Improving a minibinder against an HNH endonuclease family protein

The starting design is an 86-residue helical minibinder that lays its first helix across an HNH endonuclease family protein from Weissella confusa. All structures and effects described here come from computer prediction, with nothing measured in a laboratory.

Target sequence: MCLKSFTIKSWQKNQSETMLPNNLQKIHYEHILPENPKSGSEWMKDFPDDTTREHLTKTLGNATLLIGSKNEKLGNKEFSDKREIYKTSSLIENRRLAENKRWTTKEIKKRSVLLAEQFVKLYK

Starting design: MEEEAIFYAMSMLLDIELYEEDPEKFKKSGGFFGRVFSKAKSEEELRKARIERLEEAKKAIESSGLFWEEDLKAIDIILDFLKSQQ

The predicted pose of the binder on its target:
Amino acid sequence: MCLKSFTIKSWQKNQSETMLPNNLQKIHYEHILPENPKSGSEWMKDFPDDTTREHLTKTLGNATLLIGSKNEKLGNKEFSDKREIYKTSSLIENRRLAENKRWTTKEIKKRSVLLAEQFVKLYK
Amino acid sequence: MEEEAIFYAMSMLLDIELYEEDPEKFKKSGGFFGRVFSKAKSEEELRKARIERLEEAKKAIESSGLFWEEDLKAIDIILDFLKSQQ
Repeated sequence: MCLKSFTIKSWQKNQSETMLPNNLQKIHYEHILPENPKSGSEWMKDFPDDTTREHLTKTLGNATLLIGSKNEKLGNKEFSDKREIYKTSSLIENRRLAENKRWTTKEIKKRSVLLAEQFVKLYK
Repeated sequence: MEEEAIFYAMSMLLDIELYEEDPEKFKKSGGFFGRVFSKAKSEEELRKARIERLEEAKKAIESSGLFWEEDLKAIDIILDFLKSQQ
């Protein structure tokens, strides 16, 4: 599934107008559970139902950011491979993602709530 | 929901990183989320637009026929916060 251009365009415009720090420029949206897992992958074993997987891919808890300046492309790599990239990321949320042994429905659902709670605390 | 969730997820994640980078600057500027709609003429316009978008996302999740209590809870946490800031 592709992101709708309106939402991406609006977010990109706001990003460029905000004058972000250098280390946060050229960031890109990453689906942790990929939209198109490979046949036979551990993703497909853990998320066999197409409808459920499509919904989970697009939830708050399945989102993270990648720095595009390194030309990293994670795509549909297994979570264990993504963990190795997240582990050394300059982004704190990616390093936190690497603490997970697995990335299943349980982790995604839990993270949706945790992100919302953390976000609200930033503005209190 | 997909569009709004992605937008809010990216904004939330960016604010987490901005706070980690410089908490005092974050508090002064209001982070990315606080500045995203600075072209809105007032803080009230910005707050109302965010609430409207989240209410639309919540309706989309509810109407999808496949929704998770955790997704609705996350949206409600943010909605309650935004509505409480008057």

Along the binder's first helix, Met10, Leu13 and Leu14 meet a largely nonpolar target surface that includes Leu24, Tyr29 and Leu65. On the same helix, Asp15 hydrogen bonds to target Tyr123, and Glu17 to the backbone of target Ile92 and Glu93. The binder's fourth helix rests along the target helix bearing Val113, Ala116 and Val120. Each trial makes one or more substitutions in the best design so far, called the parent, and is compared with it.

Trial 1 makes E21F+E70A+I77S, and the predicted effect is neutral. On the first helix, position 21 trades a hydrogen bond to target Asn23 for contact with target Met19. On the fourth, the smaller side chains give up most of their packing, though Ser77 hydrogen bonds to target Lys124. The binder also shifts, and gains may offset losses. The parent stays.

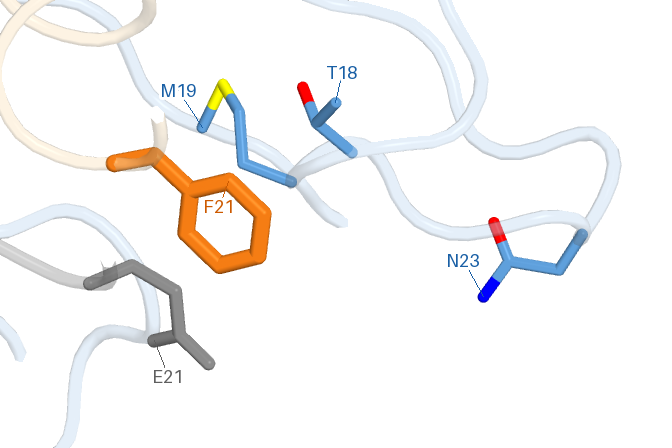
E21F with target Thr18, Met19 and Asn23, showing the old side chain in gray, the new one in orange and target residues in blue. Only one of the repeated predictions is pictured each time, with dashes for its possible hydrogen bonds; only those that persist from model to model count as bonds in the text.

In trial 2, M1Y has no clear predicted effect. The binder's first residue has no lasting contact as methionine, and tyrosine only grazes target Lys58, Thr59 and Leu60. A ring at the chain's end probably buries too little surface to matter, and it is not kept.

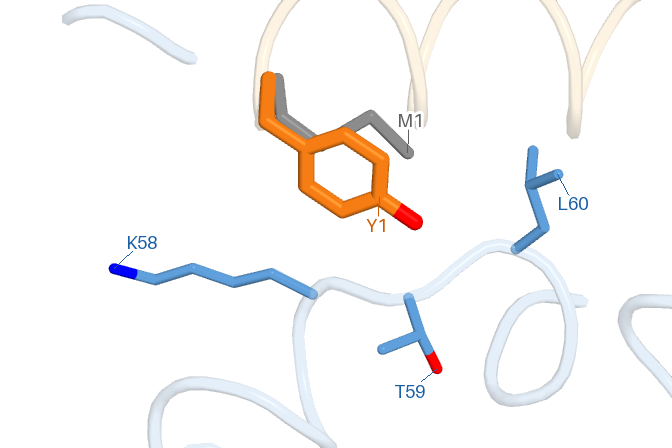
M1Y with target Lys58, Thr59 and Leu60.

Trial 3 combines Y8F+M10R+E21R in the first helix, with a positive predicted effect. Like the methionine before it, binder Arg10 lies against target Tyr29 and Leu65, but it leaves Trp11 and hydrogen bonds to the backbone of target Leu24 and Ile27. Arginine suits such a site because its hydrocarbon stem can pack while its tip donates to carbonyl oxygens. Binder Arg21 exchanges the bond to target Asn23 for bonds to the backbone of Thr18 and Ser90, and touches Trp11 and Leu20. Binder Phe8 loses tyrosine's marginal contact with target Leu60. The binder repositions, and no substitution can be credited alone. All three enter the new parent.

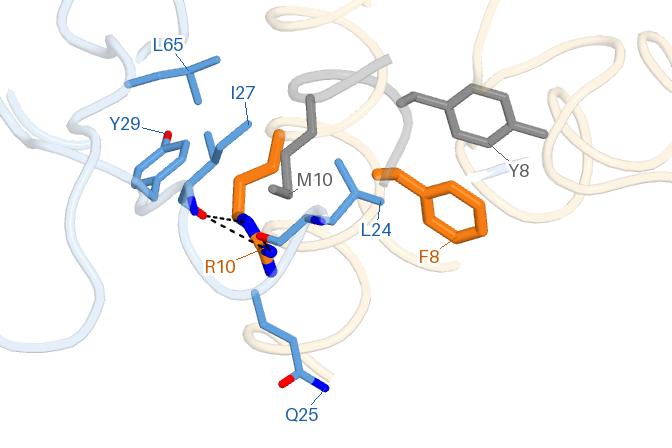
M10R and Y8F with target Leu24, Gln25, Ile27, Tyr29 and Leu65, the old binder overlaid on the new pose.

For F37Y, in trial 4, the predicted effect is neutral. Neither ring holds a consistent contact with the target from this binder loop, so the added hydroxyl appears to have nothing to offer. The parent keeps Phe37.

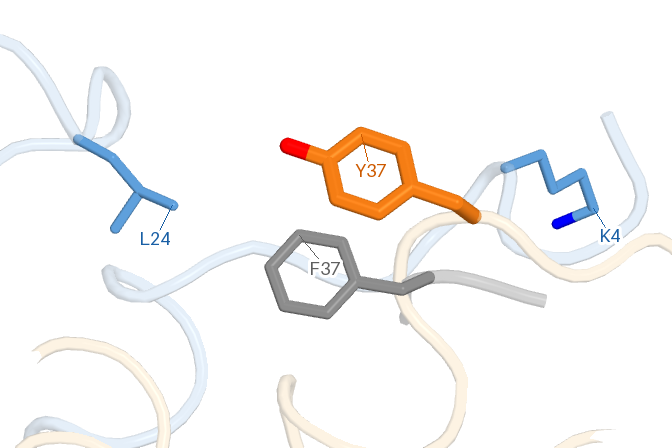
F37Y with target Lys4 and Leu24.

Trial 5 introduces D71F, and its predicted effect is positive. Asp71, on the binder's fourth helix, sits against target Leu60, a nonpolar neighbor that cannot satisfy a carboxylate. Phenylalanine retains that contact and reaches target Phe119, although binder Leu13 loses touch with Leu60. Replacing a charge with a ring in this hydrophobic patch probably explains the gain, and Phe71 is carried forward.

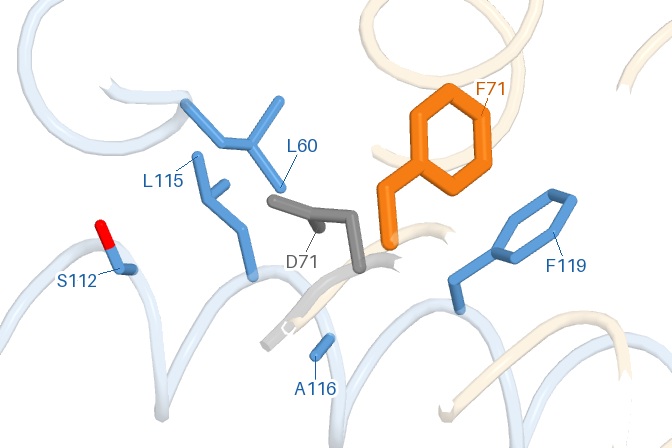
D71F with target Leu60, Ser112, Leu115, Ala116 and Phe119.

Trial 6 applies L13E+L18F+F81W, with a negative predicted effect. Binder Glu13 forms a salt bridge with target Arg111 and still touches Leu65, but loses leucine's packing against Ala63, Thr64 and Leu115. Binder position 18 moves from target Trp11 to Thr18, while position 81 stays on target Lys124. Lost packing at position 13 is a plausible cause, though this trial does not isolate it. The set is discarded.

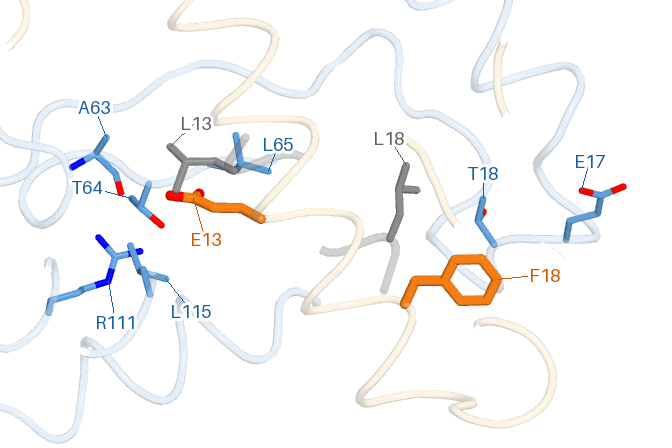
L13E and L18F with target Glu17, Thr18, Ala63, Thr64, Leu65, Arg111 and Leu115.

With I16H in trial 7, the predicted effect is neutral. Binder Ile16 rests against target Glu93 and Gln118. Histidine hydrogen bonds to both and touches target Leu115, which binder Leu13 meanwhile releases. New hydrogen bonds replace bonds to water, so they may bring little net benefit. Ile16 remains in the parent.

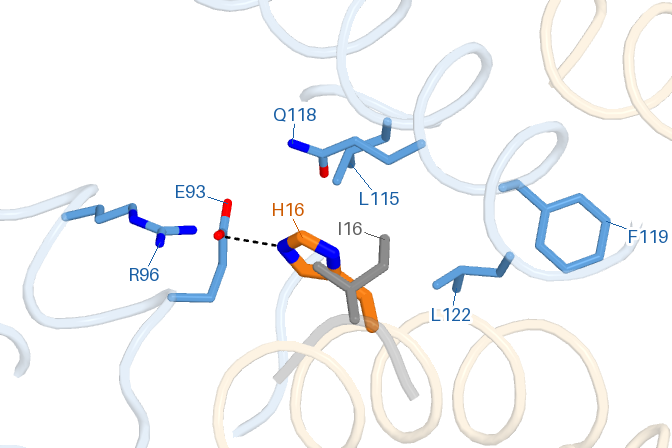
I16H with target Glu93, Arg96, Leu115, Gln118, Phe119 and Leu122.

Trial 8 makes E17I, and the predicted effect is negative. Binder Glu17 lies against target Leu91 and Ile92 and hydrogen bonds to the backbone of Ile92 and Glu93. Isoleucine preserves only the Leu91 contact. Backbone amides at the start of a helix are good partners for a carboxylate, which probably explains why a nonpolar replacement falls short. The parent keeps its glutamate.

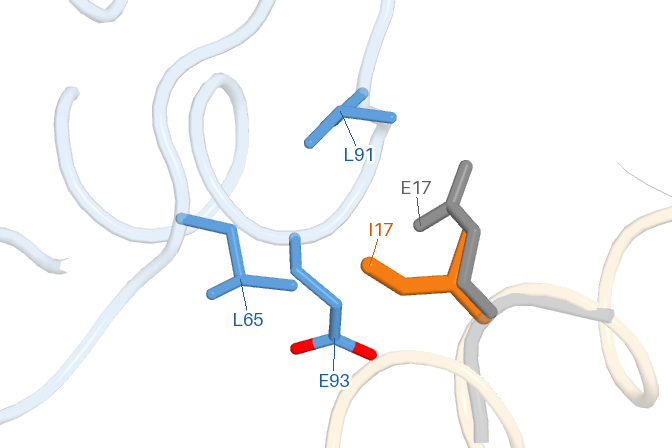
E17I with target Leu65, Leu91 and Glu93, the old binder overlaid on the new pose.

I77Y, in trial 9, leaves the prediction essentially unchanged. On the binder's fourth helix, tyrosine maintains isoleucine's contact with target Val120 and adds packing and a hydrogen bond with Lys124. That lysine ends the target chain and may be too mobile to reward the bond. The substitution is not adopted.

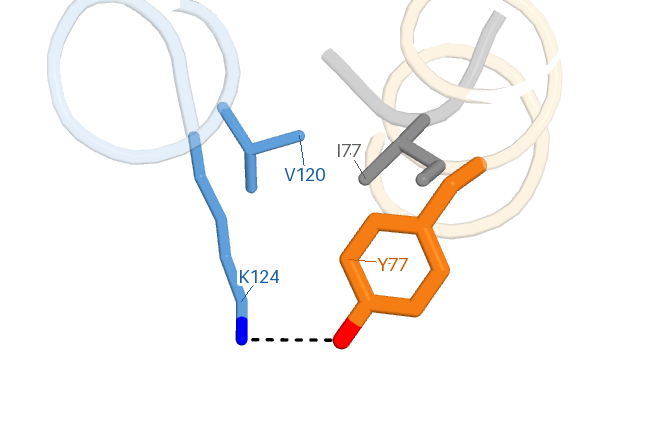
I77Y with target Val120 and Lys124.

Trial 10 tests L13N, whose predicted effect is negative. Binder Leu13 spans target Ala63, Thr64, Leu65 and Leu115, whereas asparagine touches only Leu65. With no accompanying substitution, this result suggests that the site needs leucine's nonpolar bulk and that a polar amide of similar shape cannot stand in. Leucine stays.

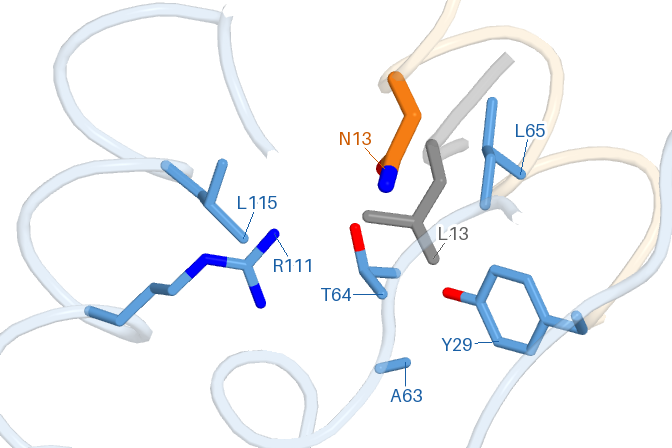
L13N with target Tyr29, Ala63, Thr64, Leu65, Arg111 and Leu115.

In trial 11, E17L+Y19N+E20Y has a negative predicted effect. Binder Leu17 touches target Leu65, Leu91 and Glu93 but cannot make glutamate's bonds to the backbone. Binder Tyr20 gives up a salt bridge with target Arg96, while position 19 remains against target Leu122. The binder also settles differently. The result agrees with E17I, although the other substitutions may contribute, and the parent is retained.

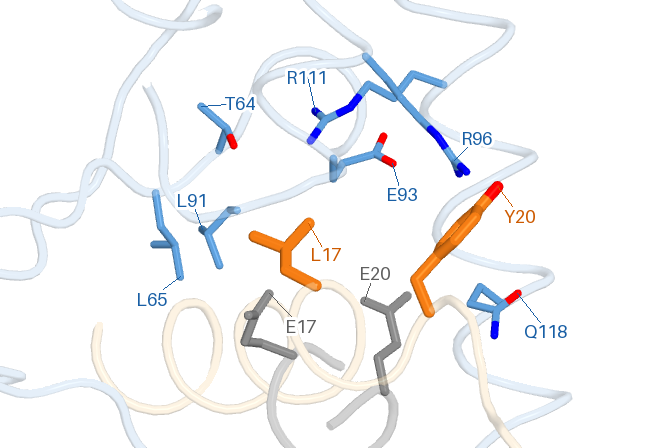
E17L and E20Y with target Thr64, Leu65, Leu91, Glu93, Arg96, Arg111 and Gln118.

Trial 12 brings in E70D, with a neutral predicted effect. On the binder's fourth helix, the shorter acid still reaches target Ser112 but no longer Val113, suggesting that the latter contact matters little. The parent keeps Glu70.

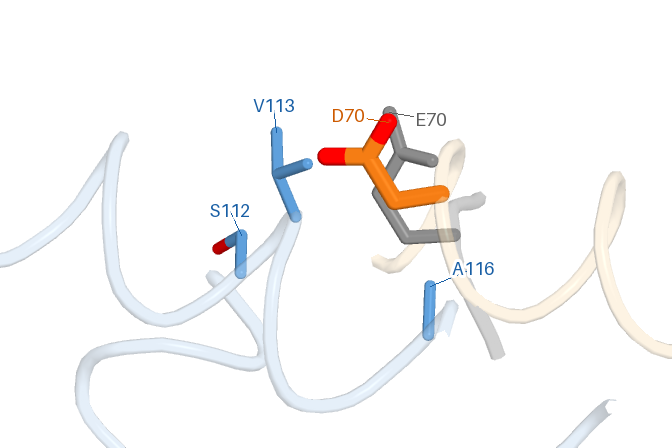
E70D with target Ser112, Val113 and Ala116.

Trial 13 makes D15L, and the predicted effect is strongly negative. Binder Asp15 both touches and hydrogen bonds to target Tyr123. Leucine instead meets target Phe6 and Trp11, and binder Phe26 also loses its hold on Tyr123. The aspartate probably helps organize the interface around that tyrosine, a role that extra hydrophobic contact does not replace. Asp15 stays.

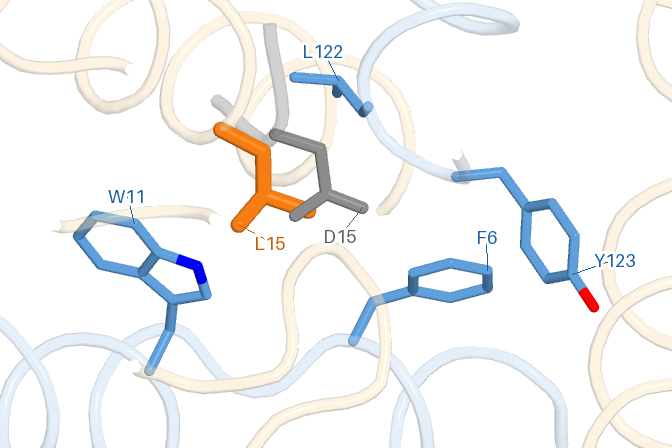
D15L with target Phe6, Trp11, Leu122 and Tyr123.

For R53V, in trial 14, the predicted effect is negligible. Arg53, on the binder's third helix, only brushes target Leu3, and valine makes no lasting contact. There seems to be little at stake here, and the parent is unchanged.

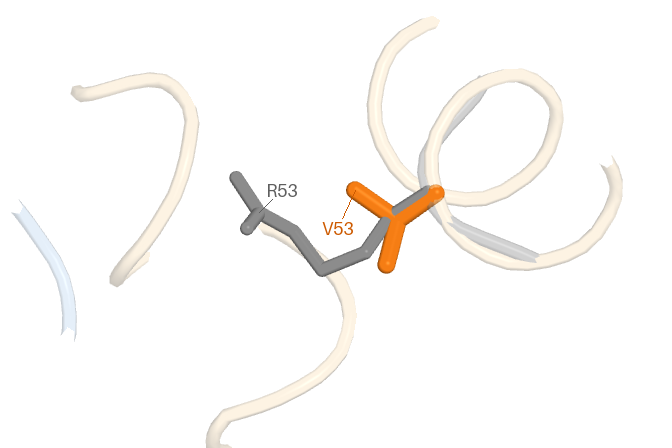
R53V, with the old binder overlaid on the new pose and no target residue near enough to draw.

Trial 15 introduces M12L, with a negative predicted effect. Binder Met12 bridges target Leu60 and Phe119, the patch that binder Phe71 also occupies. Leucine reaches only Phe119. Both side chains are hydrophobic, so methionine's longer, flexible, unbranched shape is the likely advantage, and it is retained.

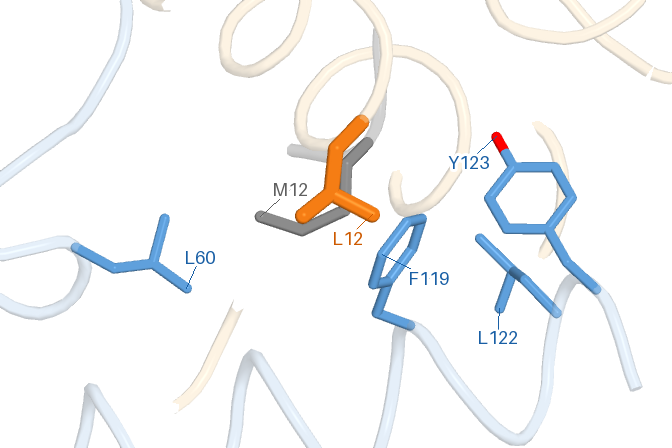
M12L with target Leu60, Phe119, Leu122 and Tyr123.

The predicted effect of L13V+R53I+L66I, in trial 16, is negative. Binder Val13 holds target Leu65 but loses Ala63, Thr64 and Leu115, and the binder moves on the target. Its Ile53 has no stable contact, while its Ile66 meets target Lys58 as leucine did. Given L13N, the shortened side chain at position 13 is the leading suspect, though it is not isolated here. None of these substitutions is kept.

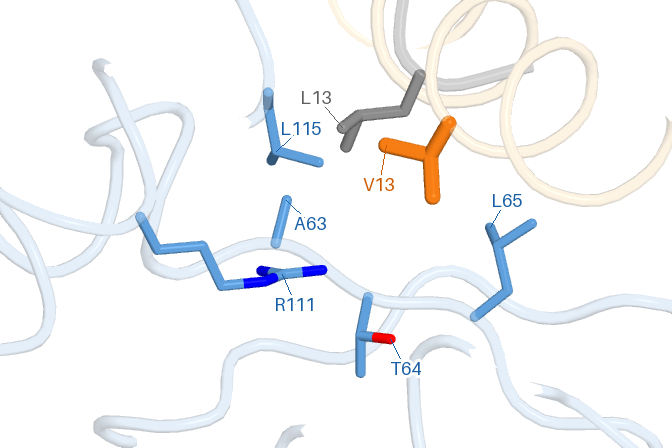
L13V with target Ala63, Thr64, Leu65, Arg111 and Leu115.

Trial 17 tests W68F, and the predicted effect is positive. In this binder loop, either ring lies against target Tyr29, Thr59 and Leu60, but phenylalanine lacks tryptophan's hydrogen bond to the backbone of target Lys58. The contacts do not explain the gain, though the smaller ring may fit more easily. Phe68 joins the parent.

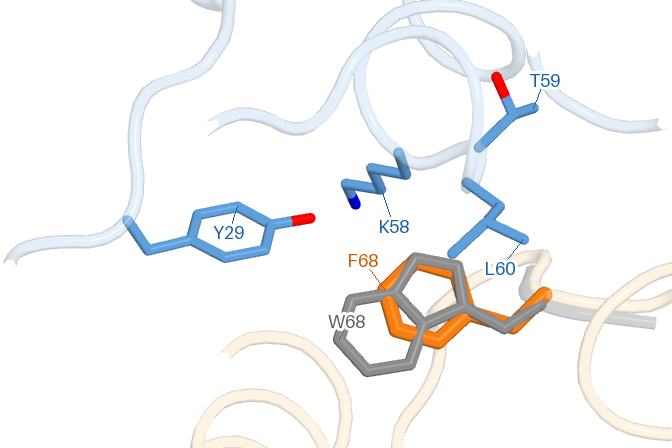
W68F with target Tyr29, Lys58, Thr59 and Leu60.

In trial 18, R21E restores the starting residue, with a neutral predicted effect. Binder Arg21 bonds to the backbone of target Thr18 and Ser90 and touches Leu20, whereas glutamate only skims target Met19 and Ile92. Those arginine contacts thus appear dispensable, hinting that the gain in trial 3 owes more to M10R or Y8F. The parent keeps Arg21.

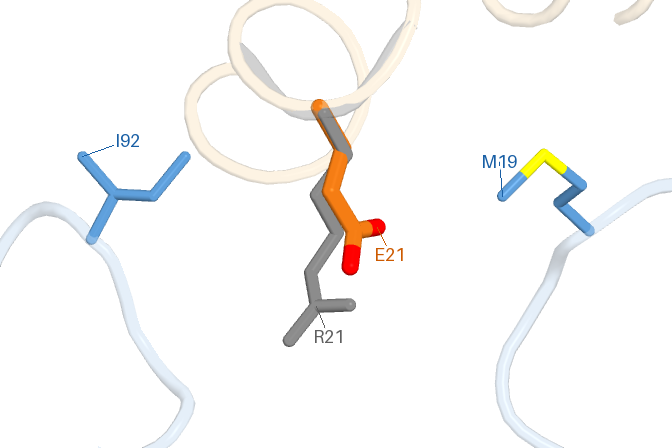
R21E with target Met19 and Ile92, the old binder overlaid on the new pose.

The best design overall carries Y8F+M10R+E21R+W68F+D71F. Relative to the start, the predicted effect is strongly positive, and the interface is modelled with confidence.

Final design: MEEEAIFFARSMLLDIELYERDPEKFKKSGGFFGRVFSKAKSEEELRKARIERLEEAKKAIESSGLFFEEFLKAIDIILDFLKSQQ

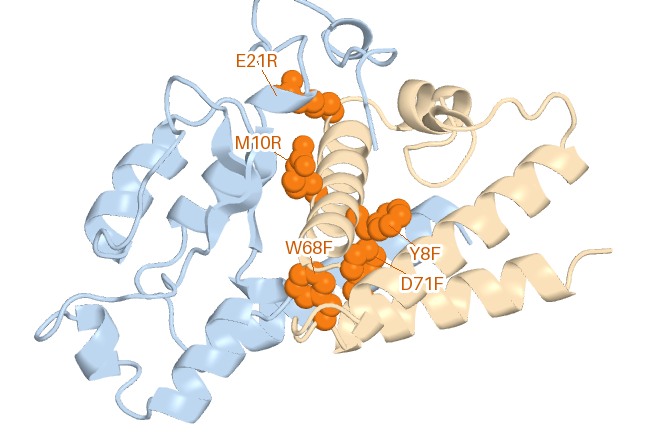
The final complex, with the target in pale blue, the binder in pale orange and side chains that differ from the start as orange spheres.

Against this target, the predictions favor a first helix that combines fitted nonpolar side chains with specific polar anchors. The anchors are binder Asp15, bonded to target Tyr123, and binder Glu17, bonded to the backbone of target Ile92 and Glu93. The packing calls for leucine at binder position 13, between target Leu65 and Leu115, and methionine at position 12, across target Leu60 and Phe119. Phenylalanines at binder positions 68 and 71 extend that cluster around target Leu60. Arginine at binder position 10 plausibly helps by combining packing with backbone hydrogen bonds, though it is never tested alone.

The predictions disfavor hydrophobic replacements for the two acidic anchors, a polar or smaller residue at binder position 13, and leucine at position 12. The substitutions tried singly at binder positions 1, 16, 21, 37, 53, 70 and 77 make little difference, even when they add hydrogen bonds, so the priority is to preserve the anchors and fill the nonpolar patches with side chains of suitable shape.